# Antibody substitutions against an Actinomycetes acetoacetyl-CoA synthetase

The target is acetoacetyl-CoA synthetase from Actinomycetes, possibly just one domain of it: MEELKEIAEALVVGIEQDGGHYWMPLFVTTTDGTDVDDVLREKIRNAIRHGASPRHVPDEIIQAPGIPHTRTGKKLEVPVKRLLRGDAPDTVVDPGSVDRPELIDWYARIGAAHRTRRGIALGSAPSRSATRHDERALQ

The starting antibody Fv, with each chain numbered sequentially: VH: EVQLLESGGGLVQPGGSLRLSCAASGFTFSFSLTSWVRQAPGKGLEWVSAINSNGSSTYYADSVKGRFTISRDNSKNTLYLQMNSLRAEDTAVYYCAKSTYSSSYWGQGTLVTVSS VL: DIQMTQSPSSLSASVGDRVTITCRASQSVLLLLNWYQQKPGKAPKLLIYAAFALASGVPSRFSGSGSGTDFTLTISSLQPEDFATYYCQQDLNFSSITFGQGTKVEIK

Modelled complex:
Amino acid sequence: MEELKEIAEALVVGIEQDGGHYWMPLFVTTTDGTDVDDVLREKIRNAIRHGASPRHVPDEIIQAPGIPHTRTGKKLEVPVKRLLRGDAPDTVVDPGSVDRPELIDWYARIGAAHRTRRGIALGSAPSRSATRHDERALQ
Amino acid sequence: EVQLLESGGGLVQPGGSLRLSCAASGFTFSFSLTSWVRQAPGKGLEWVSAINSNGSSTYYADSVKGRFTISRDNSKNTLYLQMNSLRAEDTAVYYCAKSTYSSSYWGQGTLVTVSS
Amino acid sequence: DIQMTQSPSSLSASVGDRVTITCRASQSVLLLLNWYQQKPGKAPKLLIYAAFALASGVPSRFSGSGSGTDFTLTISSLQPEDFATYYCQQDLNFSSITFGQGTKVEIK
Repeated sequence: MEELKEIAEALVVGIEQDGGHYWMPLFVTTTDGTDVDDVLREKIRNAIRHGASPRHVPDEIIQAPGIPHTRTGKKLEVPVKRLLRGDAPDTVVDPGSVDRPELIDWYARIGAAHRTRRGIALGSAPSRSATRHDERALQ
Repeated sequence: EVQLLESGGGLVQPGGSLRLSCAASGFTFSFSLTSWVRQAPGKGLEWVSAINSNGSSTYYADSVKGRFTISRDNSKNTLYLQMNSLRAEDTAVYYCAKSTYSSSYWGQGTLVTVSS
Repeated sequence: DIQMTQSPSSLSASVGDRVTITCRASQSVLLLLNWYQQKPGKAPKLLIYAAFALASGVPSRFSGSGSGTDFTLTISSLQPEDFATYYCQQDLNFSSITFGQGTKVEIK
């Protein structure tokens, strides 16, 4: 994890998707309300590229409202990975064990958006399954 | 069964103050980010403020910064908005709202009228 | 702040018409784009989240599309209960939640 003065906290996860696709987002929080713009993203990429290797450069750099931790202060890497993969939030983590449980839904939404984007690229439409349930209720 | 019930709206003069309340039930309030959204008569929706689950982070639209204070009391399942230095442009229906990743819940709204 | 611009501001349509409403963000919102429906005197109702996904109980005639900065809500065959005002909304982060100015869909 690279330390830059603009970055308060960071979490990288690697997500294996159906079809062998791999997605490696880096989530960052900033000091004192600094926005993550394209200049800062490139600064982060260069720090990782030169401090580790080009293959460690994340696929996306996403400004997050926070990085969730256990009550004892450990980053919740595995729960975030599961939320991004699409596991139901109530099966992933007990909200009572999370320092900021409101973050659970945010990471679930990021995961939903990524799966929808990837599903469109692969020719599938995730909204179709929700529609089928509603149409059955009308019969 | 999620319910959000706003109260505390009314008529107030410019420069005055009001405190809005939102009573929450049907979900674990202490796990949720909650927010205020307003709508001036005949106008669109405007986000006002949000507060995280334990109150450690608060967020404000530029139009209300320094005048409005959001707070919560998790022991009473209640969200608050303290509105000071009210202006005519603050006249609106104020909604209390909560979202999950896939759902959105809103109260019925409470009307604040700022008029001399 | 991320500004959301809807087009058109209003439209008139007949039952059975196909209706499209567009929303443009001033910067990328990572598909964290929602669509709301609001009828007079009522609170808004979520229709679409994550740009594409229907909220529970929303009829299949509603659909969302788009990416990056340009998003569209489509009603494939307008019904009498669909005459309402529609808002796009981004919620990329907690510090800047913004709505489009709204699109009023009126009976012709």

All structures here are predicted, and every verdict on binding is computed from their interfaces rather than measured.

## CDR-L2 and its neighbours

The first mutant is L:L54A (L: and H: mark the antibody's light and heavy chains, and target residues have no prefix). The original leucine makes no consistent contact with the target. Built from the starting design, this variant is predicted to be neither stronger nor weaker. L:A54 forms a backbone-to-backbone hydrogen bond with R128, to no apparent benefit, so the starting design remains the baseline.

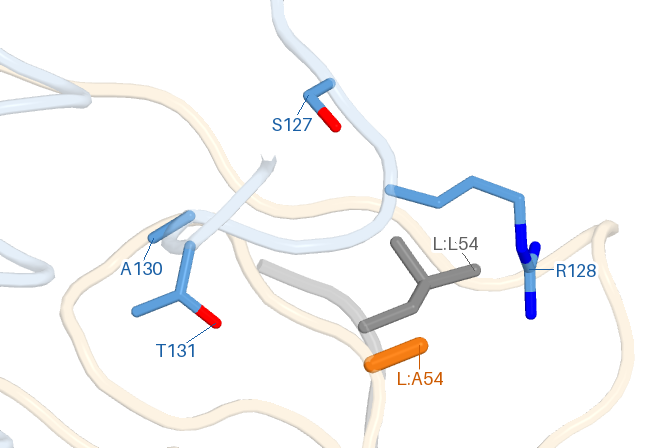
L:L54A near target S127, R128, A130 and T131, with the old side chain gray, the new one orange and the target's residues blue. Throughout, dashed lines are the polar contacts of just the one model drawn; the text goes by what most predictions agree on, which may be fewer bonds.

Next door, L:A53N replaces an alanine that also has no steady contact. The prediction is that L:A53N is an improvement, and it becomes the baseline. The asparagine brushes A112 and T116, while L:L30 leaves I62 and H:S53 loses its backbone hydrogen bond to E102. A small amide may suit this partly polar patch of helix, though such light contacts hardly explain the gain.

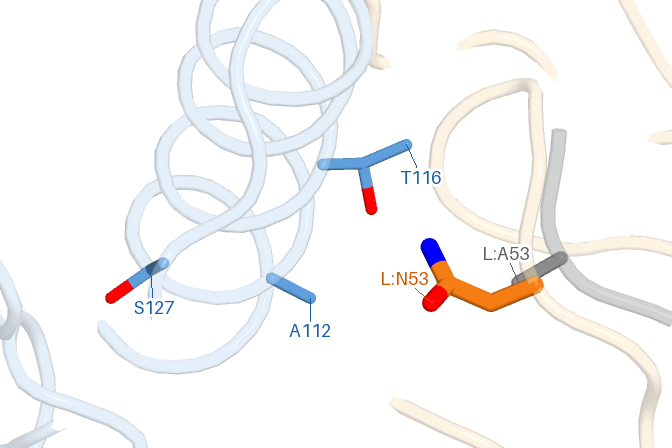
L:A53N with target A112, T116 and S127.

The next mutant pairs L:A50T with L:L92I. L:A50 rests against A113, and L:L92 makes a backbone hydrogen bond to W106. Together they make for a worse predicted binder and are dropped. L:T50 lies against R109 instead of A113, while L:I92 keeps the hydrogen bond. Both new side chains are beta-branched and may fit awkwardly, but neither can be singled out.

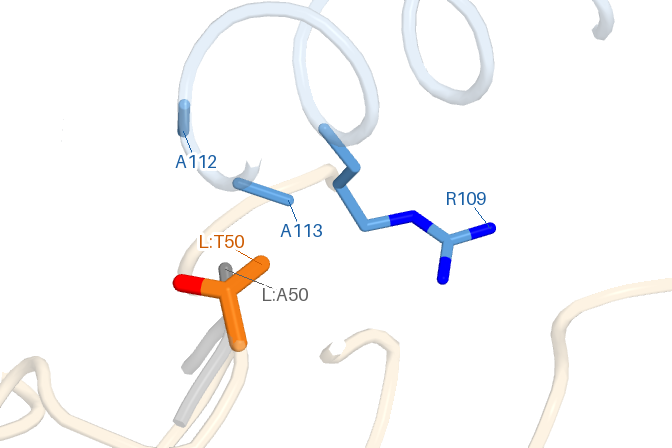
L:A50T with target R109, A112 and A113.

## CDR-H1, CDR-L1 and CDR-H3

H:F31L and L:L31R come together. The phenylalanine covers P95, G96 and P101, and the leucine sits against A113 and R117. Swapping in both is expected to leave an equally good binder, so the baseline stands. H:L31 only grazes P95. L:R31 keeps the old contacts and hydrogen-bonds to the A113 backbone, but brings its positive charge close to R117. Elsewhere, H:Y59 gains hydrogen bonds to R100 and E102, and H:S53 loses its bond to E102. The gains and losses plausibly cancel.

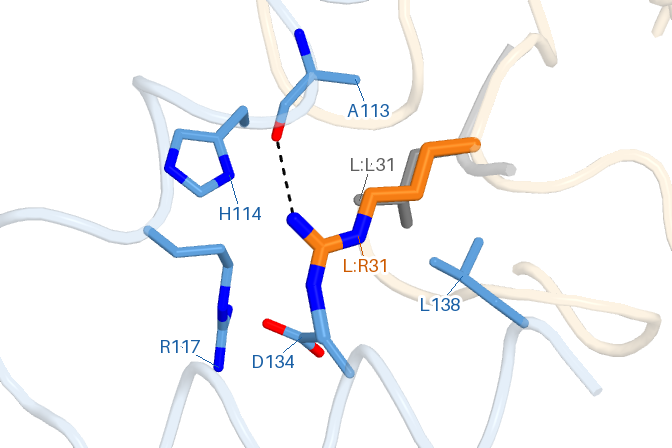
L:L31R with target A113, H114, R117, D134 and L138.

H:L33P with L:L32Q replaces two leucines, the first touching E102 and the second nestled against W106, R109 and I110. This variant is predicted to be a far weaker binder than the baseline and is discarded. No reliable bound arrangement emerges, so there are no new contacts to read. Proline could distort the heavy-chain loop, and glutamine could be too polar for the W106 and I110 surface. Either or both may be responsible.

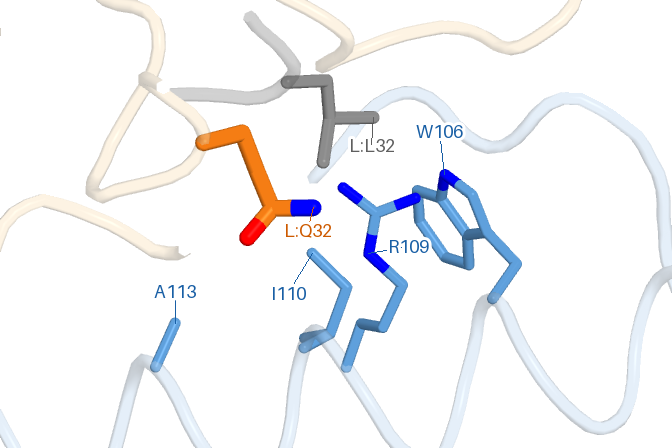
L:L32Q with target W106, R109, I110 and A113.

Another pair is H:F31P and H:Y101L. Besides the phenylalanine over P95, G96 and P101, this removes a tyrosine that touches P89, D105 and A108 and makes a backbone hydrogen bond to D105. For binding, the pair is likely a wash, and it is not kept. The antibody shifts, putting H:P31 against P101 and I104 with a backbone hydrogen bond to E102, and H:L101 against A108 and R109. H:F29 reaches D90 and P95 and H:S32 meets D105, which may make up for the missing aromatic rings.

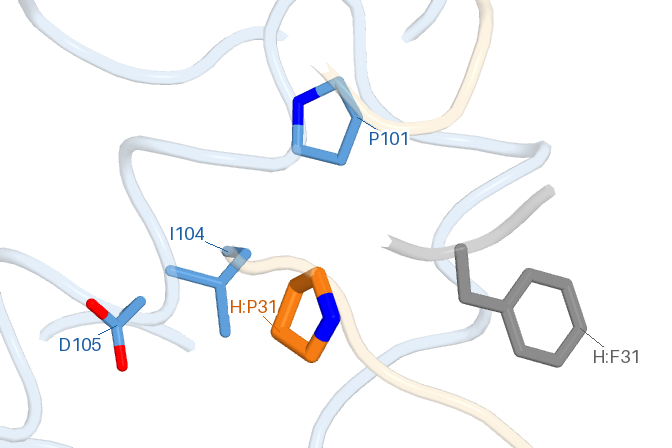
H:F31P with target P101, I104 and D105, the old binder laid onto the new pose.

## The light chain along A112 and T116

L:Y49W enlarges a framework tyrosine that just reaches A112. Against the target, it makes for an essentially unchanged binder in the prediction, and the tyrosine stays. Tryptophan sits more fully against A112, but L:A50 loses A113, so the larger ring seems only to trade one small contact for another.

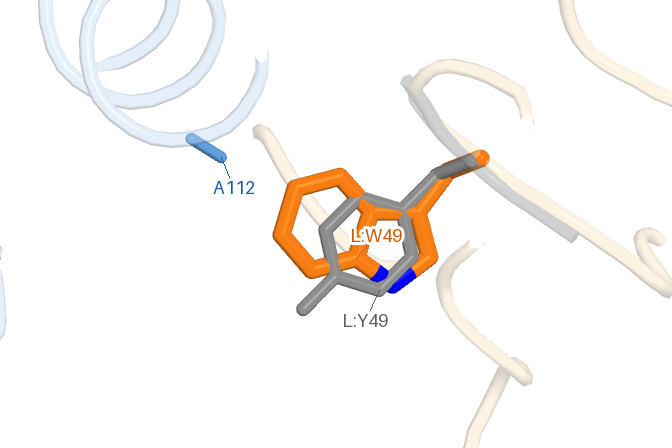
L:Y49W with target A112.

L:N53M replaces the asparagine that lightly touches A112 and T116. Swapping in methionine is expected to leave a weaker binder, so asparagine is retained. The pose moves, and methionine keeps only a glancing contact with T116. A longer side chain without the amide's hydrogen-bonding groups may be a poorer match here.

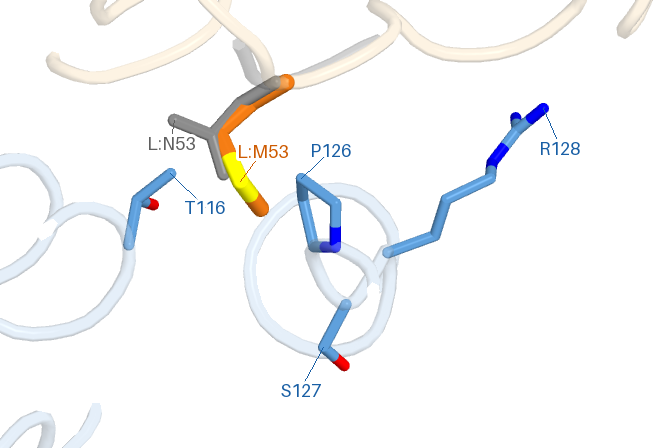
L:N53M with target T116, P126, S127 and R128, the old binder laid onto the new pose.

## Around P101 and E102

H:L33G removes the side chain that leans on E102. Made from the baseline, this variant is predicted to be the weaker binder and is dropped. Glycine hardly reaches E102. The leucine probably supports the glutamate's aliphatic stem, and glycine may also loosen the loop. This fits the earlier result with H:L33P, without showing that proline caused it.

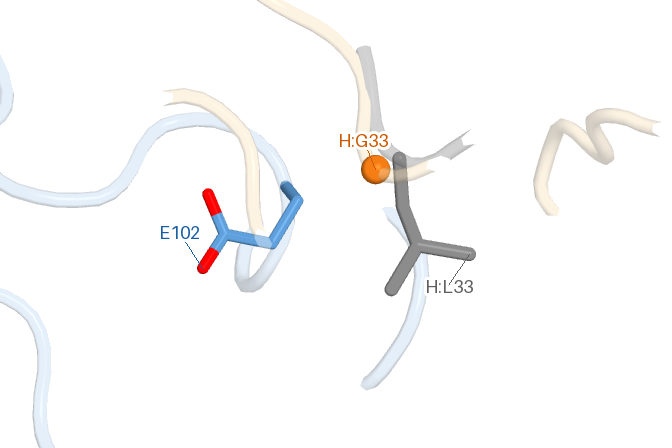
H:L33G with target E102.

In CDR-L3, L:F94S replaces a ring that lies among P65, E102, L103 and W106. It is likely a setback for binding and is not carried forward. Serine retains just a faint contact with P65, and a regained backbone hydrogen bond between H:F31 and E102 does not compensate. This largely hydrophobic hollow appears to need nonpolar bulk.

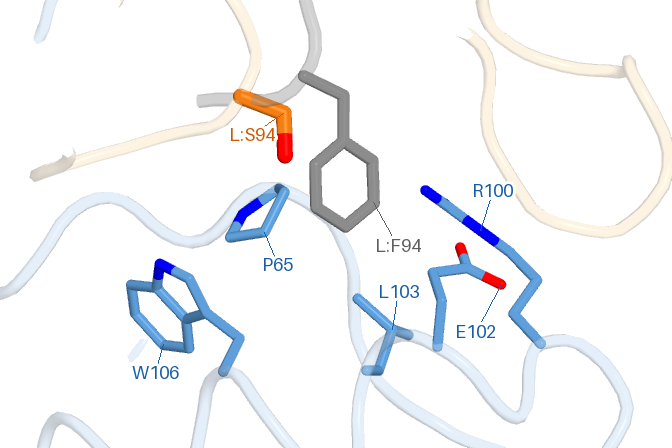
L:F94S with target P65, R100, E102, L103 and W106.

H:S53L changes a CDR-H2 serine that touches P101 and hydrogen-bonds to E102. The substitution makes for a binder of about the same predicted strength, so the baseline holds. Leucine gives up the hydrogen bond and only skims P95 and P101. As the antibody shifts, H:F31 leaves G96 and picks up P89, D90 and V93. Either the serine's bond is worth little or this repacking offsets its loss.

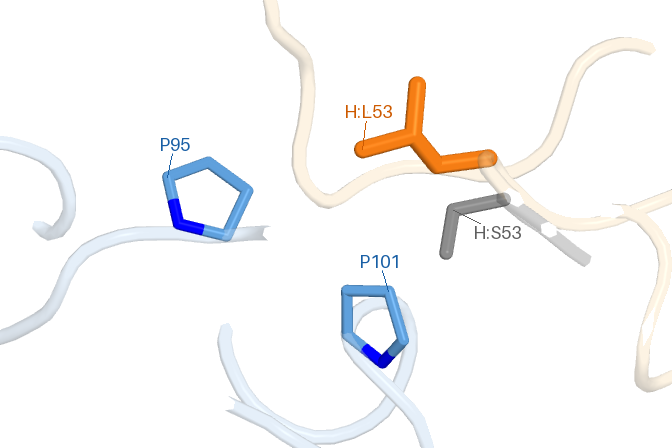
H:S53L with target P95 and P101, the old binder laid onto the new pose.

## CDR-H3 and the surrounding loops

H:Y101N is combined with L:F94L. The tyrosine contacts P89, D105 and A108, and the phenylalanine contacts P65, E102, L103 and W106. Swapping in the pair should leave an equally good binder by prediction, and neither substitution is adopted. In a shifted pose, H:N101 lies against R109 and H:F31 reaches P89 and V93, while L:L94 holds on to P65 and W106. Leucine may preserve enough of the hydrophobic contact that serine loses, although the second substitution clouds that comparison.

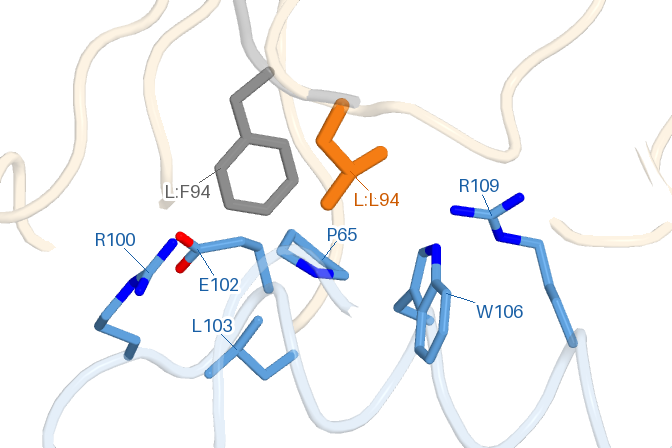
L:F94L with target P65, R100, E102, L103, W106 and R109.

H:F31M, on its own, replaces the ring over P95, G96 and P101. This variant of the baseline is modelled as the weaker binder and is set aside. Methionine touches both prolines but loses G96. A flat ring may cover this loop better than a flexible chain does. Leucine and proline come out about even here, but each has a partner substitution that could mask a cost.

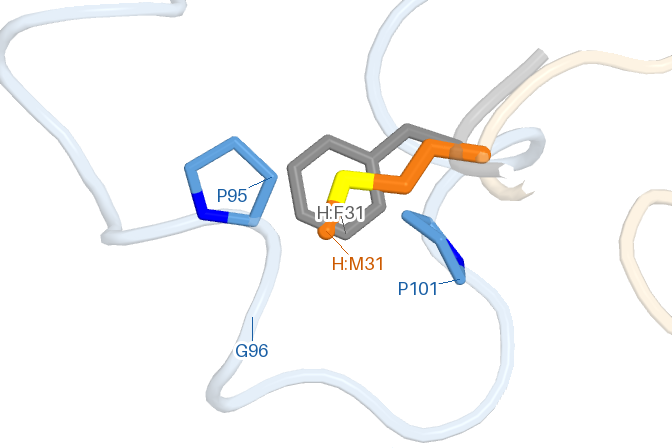
H:F31M with target P95, G96 and P101.

H:Y101L returns, this time with L:L31V. The tyrosine sits against P89, D105 and A108, and the light-chain leucine against A113 and R117. The pair is likely an improvement in binding and becomes the new baseline. H:L101 settles against A108 and R109, and L:V31 keeps only A113. The pose shifts, H:F31 exchanges G96 for P89, D90 and V93, and H:S53 loses its hydrogen bond to E102.

The smaller side chains may let the antibody seat better, but the credit belongs to the pair. Neither is tested alone, and H:Y101L gives no gain alongside H:F31P. Similar H:F31 repacking also appears in mutants that merely tie, so it cannot be the whole explanation.

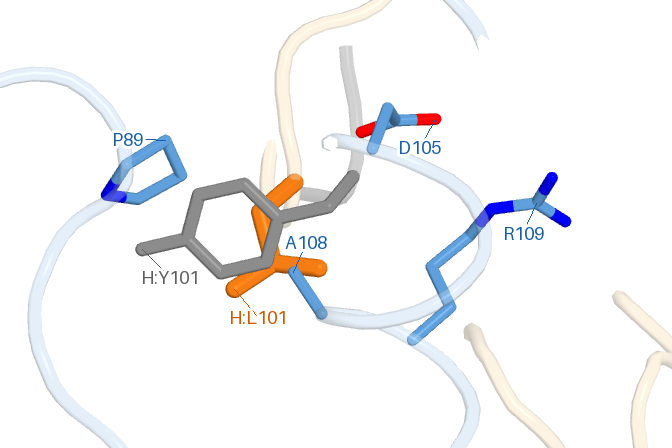
H:Y101L with target P89, D105, A108 and R109.

## CDR-H2 and CDR-L2

H:N54Y puts a large ring in place of an asparagine that rests against P101. It makes for a worse predicted binder and is not kept. Locally it looks attractive, since tyrosine covers P95, G96 and P101 and hydrogen-bonds to the G96 backbone. But the antibody moves. Despite some new contacts elsewhere, H:F31 loses its backbone bond to E102, L:L32 loses W106 and L:A50 loses R109. Those more central contacts probably matter more than the additions.

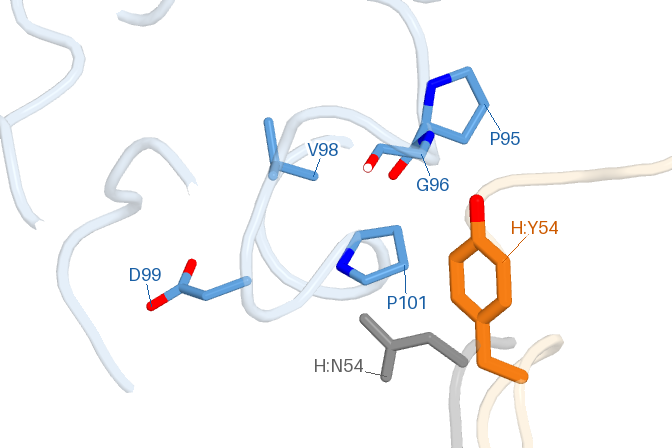
H:N54Y with target P95, G96, V98, D99 and P101.

L:N53R replaces an asparagine that, in the current baseline, lies against A112 and hydrogen-bonds to both the A112 backbone and T116. Swapping in arginine is expected to leave a weaker binder, so the baseline is unchanged. Arginine keeps the T116 bond but loses A112, and the shifted pose separates H:L101 from A108, L:L32 from W106 and L:A50 from R109. Hydrogen-bonding ability alone seems insufficient when the side chain is this long.

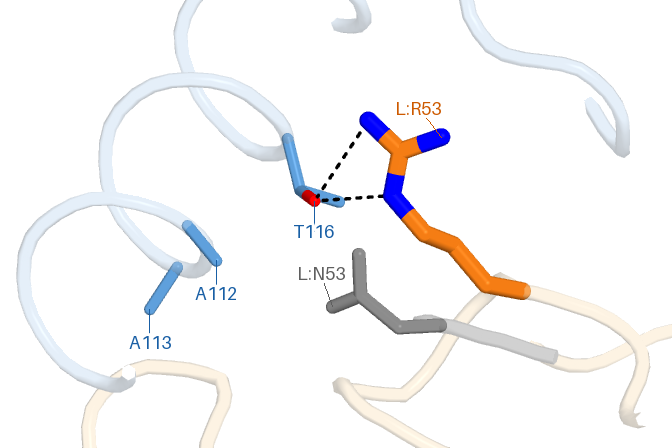
L:N53R with target A112, A113 and T116.

L:N53L exchanges that same asparagine, with its bonds to A112 and T116, for a nonpolar residue of similar size. Built from the baseline, this variant is predicted to be the weaker binder and is dropped. Leucine touches both residues but hydrogen-bonds to neither, and L:A50 again loses R109. Taken with alanine, methionine and arginine, this suggests that the position needs both compactness and polarity.

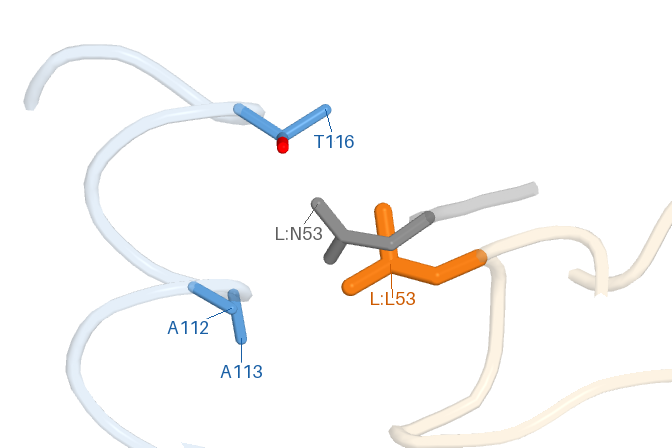
L:N53L with target A112, A113 and T116.

## What the target wants from a binder

The best design carries L:A53N, L:L31V and H:Y101L. It is predicted to bind better than the start, with a confidently modelled interface: VH: EVQLLESGGGLVQPGGSLRLSCAASGFTFSFSLTSWVRQAPGKGLEWVSAINSNGSSTYYADSVKGRFTISRDNSKNTLYLQMNSLRAEDTAVYYCAKSTLSSSYWGQGTLVTVSS VL: DIQMTQSPSSLSASVGDRVTITCRASQSVLVLLNWYQQKPGKAPKLLIYAAFNLASGVPSRFSGSGSGTDFTLTISSLQPEDFATYYCQQDLNFSSITFGQGTKVEIK

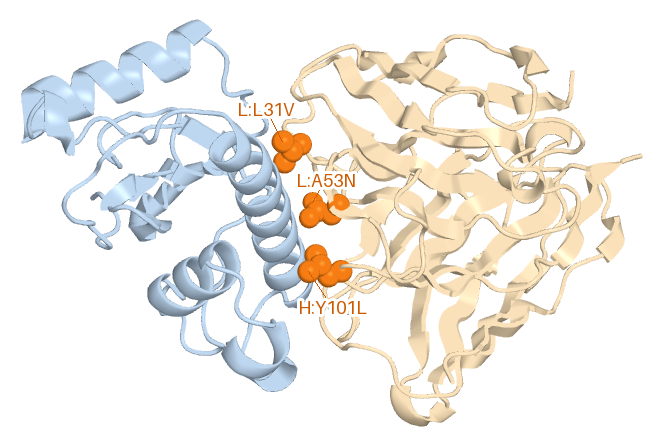
The whole final complex, with the target pale blue, the binder pale orange and the side chains that differ from the start as orange spheres.

The predictions favor hydrophobic coverage of the helix running from P101 to I110 and of the loops beside it. That means an aromatic ring at H:31 over the proline-rich P89 to P101 stretch, leucine at H:33 against E102, and nonpolar bulk at L:94 against P65 and W106. Phenylalanine fills that last role, and leucine may serve. L:L32 against W106, R109 and I110 also looks worth preserving, though it is never changed alone.

Among polar contacts, the predictions favor asparagine at L:53, bridging the A112 backbone and T116. The final model also has hydrogen bonds from H:N52 to E102 and from H:Y59 to R100 and E102, plus a salt bridge between L:D91 and R109, none of them tested by substitution. Along A108 to A113, the modest aliphatic side chains of H:L101 and L:V31 are favored as a pair.

The predictions argue against stripping H:33 or L:94 down to a tiny residue, methionine at H:31, long or nonpolar side chains at L:53, and a bulky ring at H:54. They also disfavor H:L33P with L:L32Q, strongly, and L:A50T with L:L92I. On this surface, an added local contact appears to be worth little if it pulls the antibody away from W106 and R109.